# Reading a nanobody interface on a halobacterial ester cyclase

The target is an ester cyclase from Halobacteria. Its site consists mostly of loops, which combine with a nearby helix to offer hydrophobic side chains, exposed backbone and several acidic residues.

Target sequence: MAQATPSKHKQVIERYLEAFNEQDVDALPELVTEDVLVQGLIGADGDVNGIEEYGEWWTETLSGIPDAHIELEDYFESGEKVAARWTFTGTQENDLFDIPATNRSFEITGLAIFRMEDEKIAEKRYQQDDLGMLQQLGIVEEH

The binder is a nanobody of 113 residues, starting from this sequence: DVQLVESGGGLVQPGGSLRLSCAASESKVEGVMMAWYRQGPGEQRELVAVILNNDETNYADSVKGRFTISRDNAKNMVYLLMSNLRPEDTAVYYCNRFYREPWGQGTQVTVSS

Predicted complex (target, then binder):
């Protein structure tokens, strides 16, 4: 019995998450468009525009959270749009942006809508429990 | 020399109110995690209030219920509405992106004794 092959979009999304988990920033040109738009990123000064800026965000994030891991929980696609839900875990072992290392761990969930273009990610709009992450890291107070 | 300028501080009586303003000139406040901090004499700068990119807010216990952070995206402004002020609220107040250098000059709030 033949195993079903994932769609082209799903293969790109899975490889994209694997690259993040492996800290493989050099894989980005194969996975995202040169002019990729990413909205909603913690630590960013608004929208992230283009592969160079996005790669810098990956580098800074993965430096602060060397064990960062994204586990895909749900996946849906229609045409050139993808919806994905994930669990994001990590330990802030080093300075992250201007936040001194806390050496605390977090586990949060997130969801994104991706727009695909020519078998690459062209846009990612996401929501993530960033307040929960900051609370788990002890950076902001619980209420 | 900084992209964010704080204003609205002053001398106020205990129990009084002030609204601090944070004007952004070179970057948007919309969709960005913004915060107010304060630093009293001889003290470390402490976080007072934060507004997340999705407009959720969080406050230090010492000011919860008395202070409100907000933003006006059309005017590119962040505000801190302070009410029922106490002498221990006396400090220089700073607005910034969450935990980012550099810091501006701040605005002095003095609650009279």
């Amino acid at each position: 019995m033949a195993q079903a092959t994932p769609s082209k979009h799903k293969q790109v999304i899975e490889r994209y998450l694997e690259a993040f988990n492996e800290q493989d920033v050099d894989a980005l040109p194969e996975l995202v468009t040169e002019d990729v738009l990413v909205q909603g990123l913690i630590g960013a000064d608004g929208d992230v525009n283009g592969i160079e800026e996005y790669g810098e965000w990956w580098t800074e994030t993965l430096s602060g959270i060397p064990d960062a891991h994204i586990e895909l929980e749900d996946y849906f696609e229609s045409g050139e749009k993808v919806a994905a839900r994930w669990t994001f875990t990590g330990t802030q072992e080093n300075d992250l942006f201007d936040i001194p290392a806390t050496n605390r761990s977090f586990e949060i969930t997130g969801l994104a809508i991706f727009r695909m273009e020519d078998e690459k990610i062209a846009e990612k709009r996401y929501q993530q429990d960033d307040l929960g992450m900051l609370q788990q890291l002890g950076i902001v107070e619980e209420h | 020399d900084v992209q964010l300028v704080e204003s609205g501080g002053g001398l106020v009586q205990p129990g009084g109110s002030l609204r601090l303003s944070c004007a952004a000139s070179e970057s948007k406040v919309e969709g960005v995690m913004m915060a107010w901090y304060r630093q009293g004499p001889g003290e470390q700068r402490e976080l007072v209030a934060v507004i997340l990119n999705n407009d959720e807010t969080n406050y230090a216990d010492s000011v919860k219920g008395r202070f409100t952070i907000s933003r006006d995206n059309a005017k590119n402004m962040v505000y801190l509405l302070m009410s029922n002020l106490r002498p221990e609220d006396t400090a220089v107040y700073y607005c910034n992106r969450f935990y980012r250098e550099p810091w501006g000059q701040g605005t002095q709030v003095t609650v009279s004794s």

All structures here are computed, and each edit's effect is inferred from a model's assessment of the interface rather than measured. Residues are numbered sequentially along each chain, not by an antibody scheme. Each variant is made from the running best, initially the starting design.

## CDR2 and CDR3 around the target's helix

E56S shortens the binder's Glu56, a CDR2 residue that only grazes Leu131 on the target's helix. Predicted affinity declines from the running best, so Glu56 stays. The model cannot place this variant with confidence, and so faint an original contact does little to explain the loss.

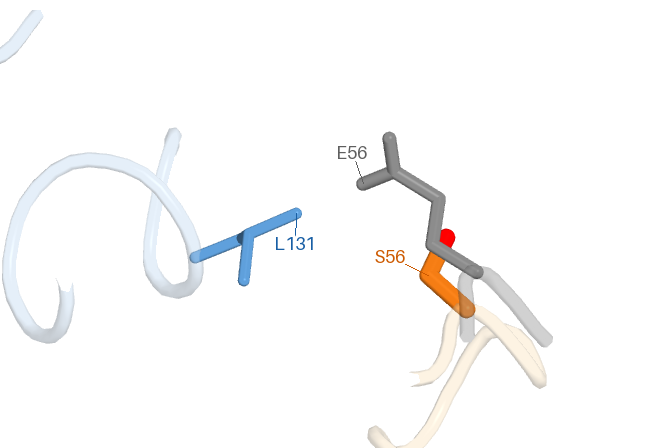
E56S beside target Leu131, with the old side chain in gray, the new one in orange and the target in blue. The close-ups each come from a single predicted structure, whose polar contacts are dashed; the text goes by what most predictions agree on, which may be fewer bonds.

F98W enlarges the binder's Phe98, which reaches from CDR3 to target Ile99, Leu134, Ile139 and Val140. It yields a binder expected to grip less firmly than the running best. No reliable pose emerges, perhaps because the larger indole ring does not fit the hydrophobic patch that accommodates phenylalanine.

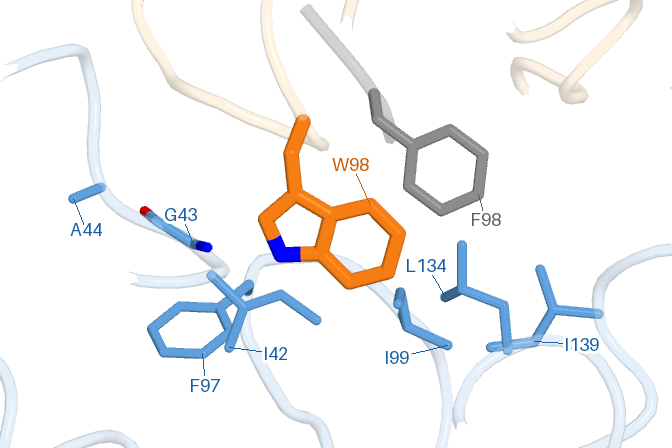
F98W among target Ile42, Phe97, Ile99, Leu134 and Ile139.

N54H puts an imidazole ring in CDR2, where Asn54 brushes Gln127 on a target strand. Relative to the running best, the predicted interaction is neither stronger nor weaker, and the edit is not kept. His54 rests against target Gln127, while binder Arg100 loses its packing against target Phe97; the two changes may offset each other.

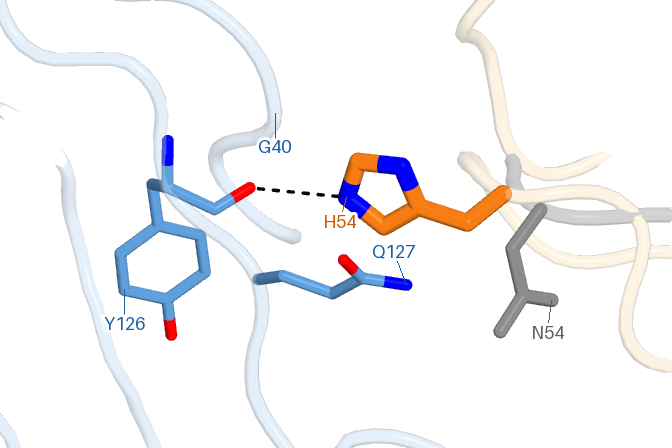
N54H near target Gly40, Tyr126 and Gln127.

N58F replaces CDR2's Asn58, which lies against target Leu131 and hydrogen-bonds to target His143 and the backbone of Glu141. Against the running best, predicted binding is weaker. The variant's placement is uncertain, but a bulky ring unable to make those hydrogen bonds is a plausible cause.

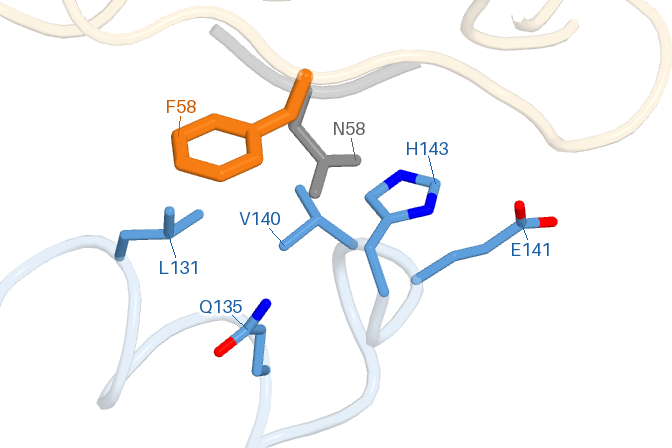
N58F, overlaid on the earlier design's pose, with target Leu131, Val140, Glu141 and His143.

## CDR3 and the target's loops

R97M removes the charge of binder Arg97, which leans on target Asp45 and forms a salt bridge with it. With the running best as the baseline, the edit lowers predicted affinity. There is no dependable pose to inspect, though a nonpolar methionine is probably a poor partner for a carboxylate.

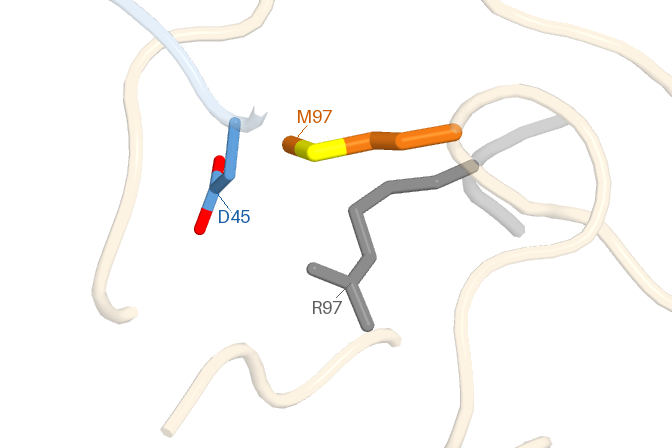
R97M beside target Asp45.

Y99M exchanges the ring of binder Tyr99, which contacts target Ile99 and Ile139, for a flexible chain. Predicted affinity improves, and this variant becomes the running best. Met99 settles against target Leu96, Phe97 and Ile99, suggesting that it follows this loop's contour better than a rigid ring. The gain comes even though binder Met33 loses contact with target Leu134 and binder Glu101 now sits near the like-charged target Asp98.

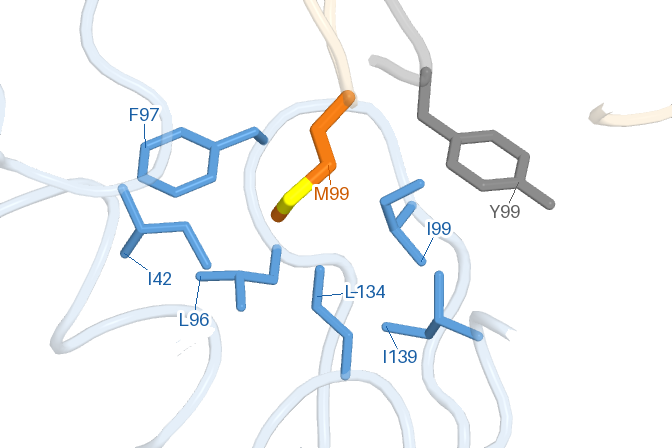
Y99M among target Leu96, Phe97, Ile99 and Ile139.

## Contacts near the target's acidic residues

N58H alters binder Asn58, which now touches target Leu131 and Val140 and still hydrogen-bonds to the Glu141 backbone. The resulting binder is predicted to grip far less firmly than the running best. The model finds no convincing arrangement. Histidine can donate a hydrogen bond, so its size or geometry may be the obstacle.

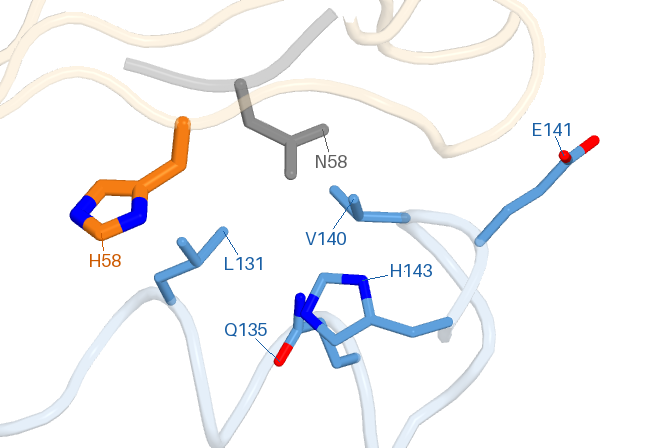
N58H with target Leu131, Gln135, Val140 and Glu141.

R97N puts a short, neutral amide where binder Arg97 forms its salt bridge with target Asp45. Relative to the running best, the modelled interaction is much weaker, and the pose is uncertain. Since neither methionine nor asparagine substitutes, arginine's combination of reach and positive charge probably matters.

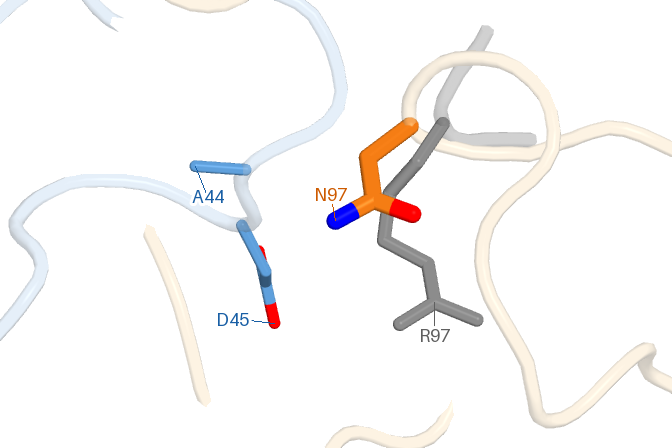
R97N near target Ala44 and Asp45.

E101G strips the side chain from CDR3's Glu101, which rests against the like-charged target Asp98 and hydrogen-bonds to it through its own backbone. The variant and the running best are equivalent in predicted binding, so Glu101 stays. Gly101 keeps the hydrogen bond while shedding both the packing and the charge conflict, suggesting that the side chain contributes little on balance.

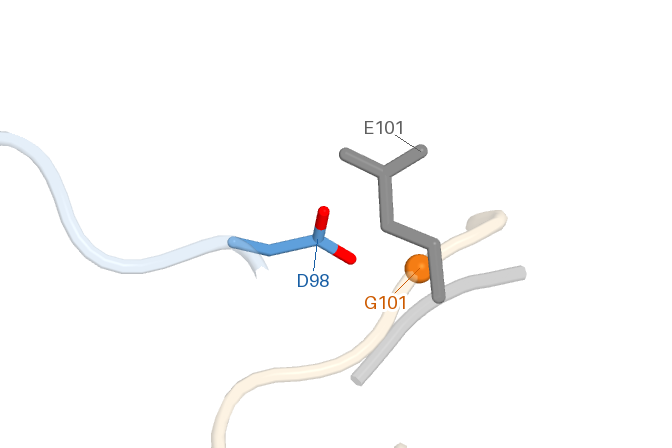
E101G beside target Asp98.

N58D turns the amide of binder Asn58, hydrogen-bonded to the target's Glu141 backbone, into a carboxylate. Taking the running best as the baseline, it sharply lowers predicted affinity. No trustworthy pose results. Because the shape hardly changes, the likely causes are the lost hydrogen-bond donor and a new negative charge near target Glu141.

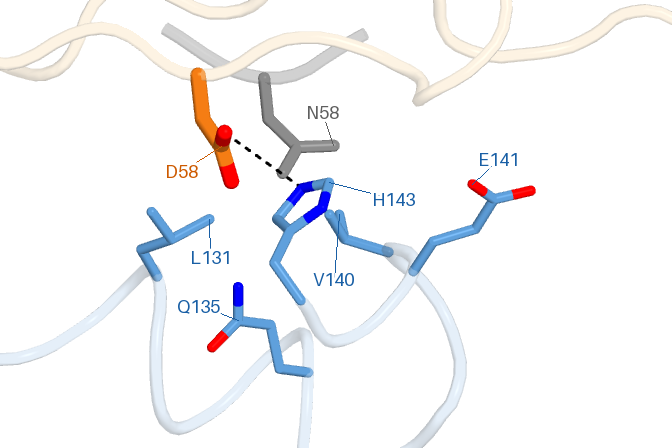
N58D with target Leu131, Val140, Glu141 and His143.

N58S places a smaller polar group where binder Asn58 meets target Leu131, Val140 and Glu141. Predicted affinity declines from the running best. Ser58 keeps the backbone hydrogen bond and the Val140 contact but no longer reaches Leu131, and binder Lys64 loses its hydrogen bond to target His143. Together, the substitutions suggest that this position needs a neutral donor of asparagine's size.

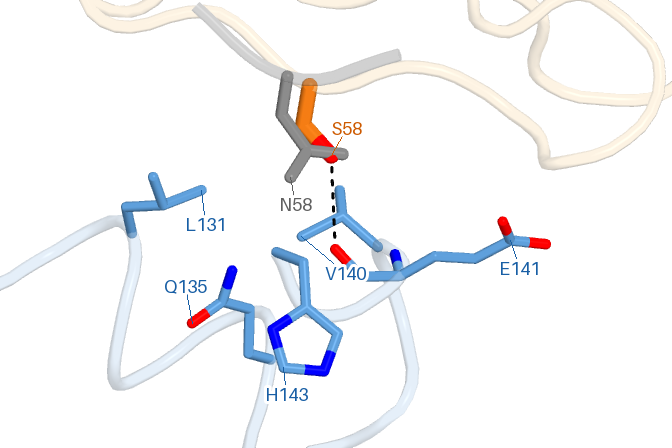
N58S with target Leu131, Val140, Glu141 and His143.

## CDR1 and the glycine-rich loop

V32S introduces a hydroxyl at CDR1's Val32, which sits against target Gly46. It yields a binder expected to grip more firmly than the running best, and is carried forward with Y99M. Ser32 hydrogen-bonds to the backbone of target Gly46. Glycine leaves its backbone accessible, which probably suits a small polar partner better than a hydrophobic one.

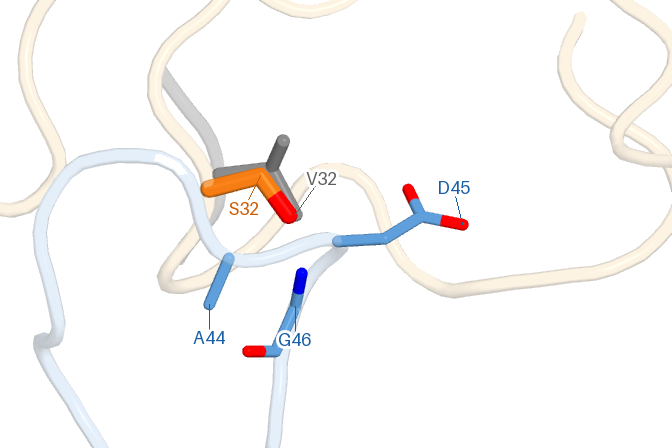
V32S beside target Ala44, Asp45 and Gly46.

M33D replaces the neighbouring binder Met33, which contacts target Ile42, with a short acid. Relative to the running best, the predicted interaction is far stronger, and this edit is kept too. Asp33 retains the Ile42 contact and adds a hydrogen bond to the backbone of target Gly43, while binder Leu52 gains packing against target Leu134.

These gains apparently outweigh several losses: binder Asn53's hydrogen bond to the target Gly40 backbone, binder Arg97's salt bridge with target Asp45, and binder Met99's contact with target Leu96. A carboxylate can accept a hydrogen bond from a backbone NH, which may explain why it suits even an acidic target.

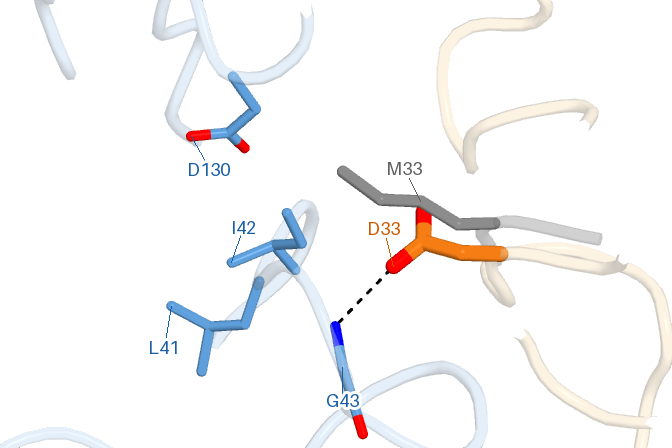
M33D near target Leu41, Ile42, Gly43 and Asp130.

## The middle of CDR3

R100S shortens binder Arg100, which hydrogen-bonds to the target's Gly43 backbone and lies against target Phe97. Versus the running best, predicted binding is far weaker. Ser100 merely skims target Asp98, and binder Glu101 again comes close to that residue's like charge. Serine is presumably too short to bridge the two target loops as arginine does.

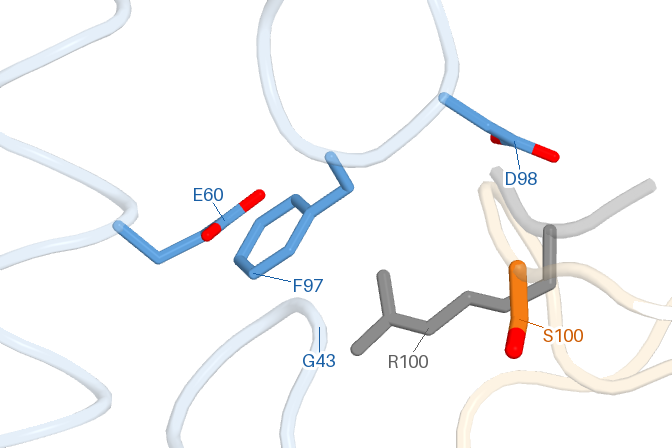
R100S with target Gly43, Glu60, Phe97 and Asp98.

M99Y restores tyrosine in place of binder Met99, which now contacts target Ile42, Phe97 and Ile99 and shares a backbone-to-backbone hydrogen bond with target Asp98. With the running best as the baseline, predicted affinity falls steeply. Yet Tyr99 keeps those contacts and adds target Gly43 and Leu134, and binder Arg97 regains its salt bridge. The contacts do not explain the drop, although it agrees with the earlier preference for methionine.

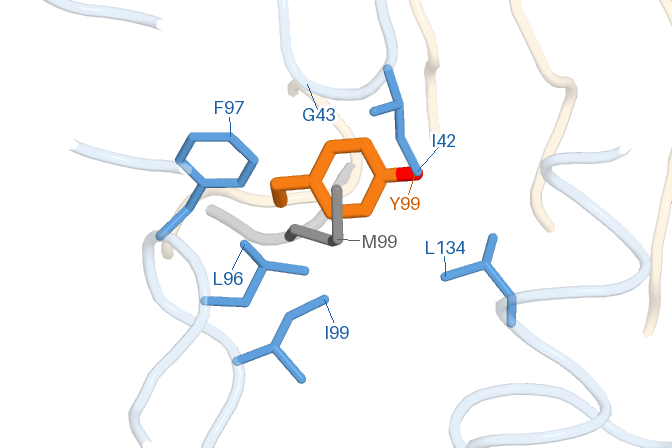
M99Y among target Ile42, Gly43, Phe97, Ile99 and Leu134.

F98A removes the ring of binder Phe98, now nestled against target Leu134, Ile139 and Val140. Predicted affinity shows a large decline from the running best, and the model cannot settle on a pose. Alanine probably leaves this patch unfilled, whereas tryptophan may overfill it.

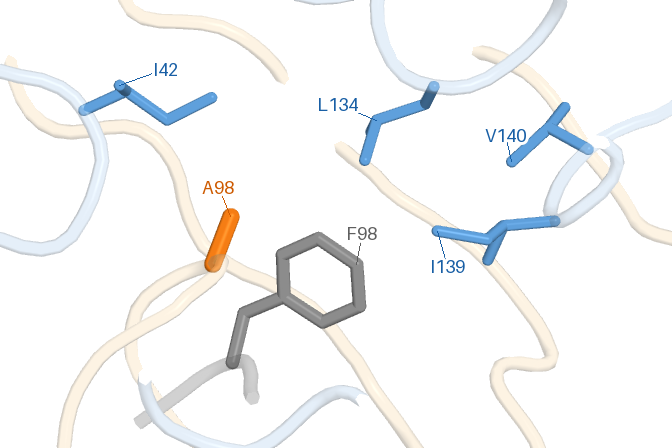
F98A among target Ile42, Leu134, Ile139 and Val140.

## The interface as a whole

The best design overall is V32S+M33D+Y99M. It is predicted to bind far better than the starting design, and its interface is modelled with confidence.

Final sequence: DVQLVESGGGLVQPGGSLRLSCAASESKVEGSDMAWYRQGPGEQRELVAVILNNDETNYADSVKGRFTISRDNAKNMVYLLMSNLRPEDTAVYYCNRFMREPWGQGTQVTVSS

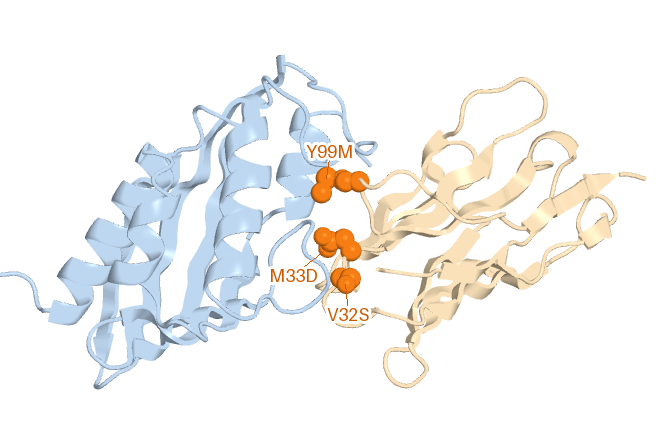
The final complex, with the target in pale blue, the binder in pale orange and the side chains of V32S+M33D+Y99M as orange spheres.

In CDR1, the predictions favor short polar side chains, Ser32 and Asp33, that hydrogen-bond to the backbone of the target's glycine-rich loop. In CDR2, they favor keeping Glu56 and the neutral amide of Asn58, where rings, an acid and a shorter side chain all fare worse.

In CDR3, they favor Phe98 on the target's hydrophobic patch, a flexible Met99 beside it, and long, positively charged side chains at Arg97 and Arg100, although Arg97's salt bridge is absent from the final model. Binder positions 54 and 101 each tolerate the one edit tried. The CDR3 changes to avoid, by these predictions, are enlarging or shrinking Phe98, returning tyrosine to position 99, and trading either arginine for a shorter, neutral residue.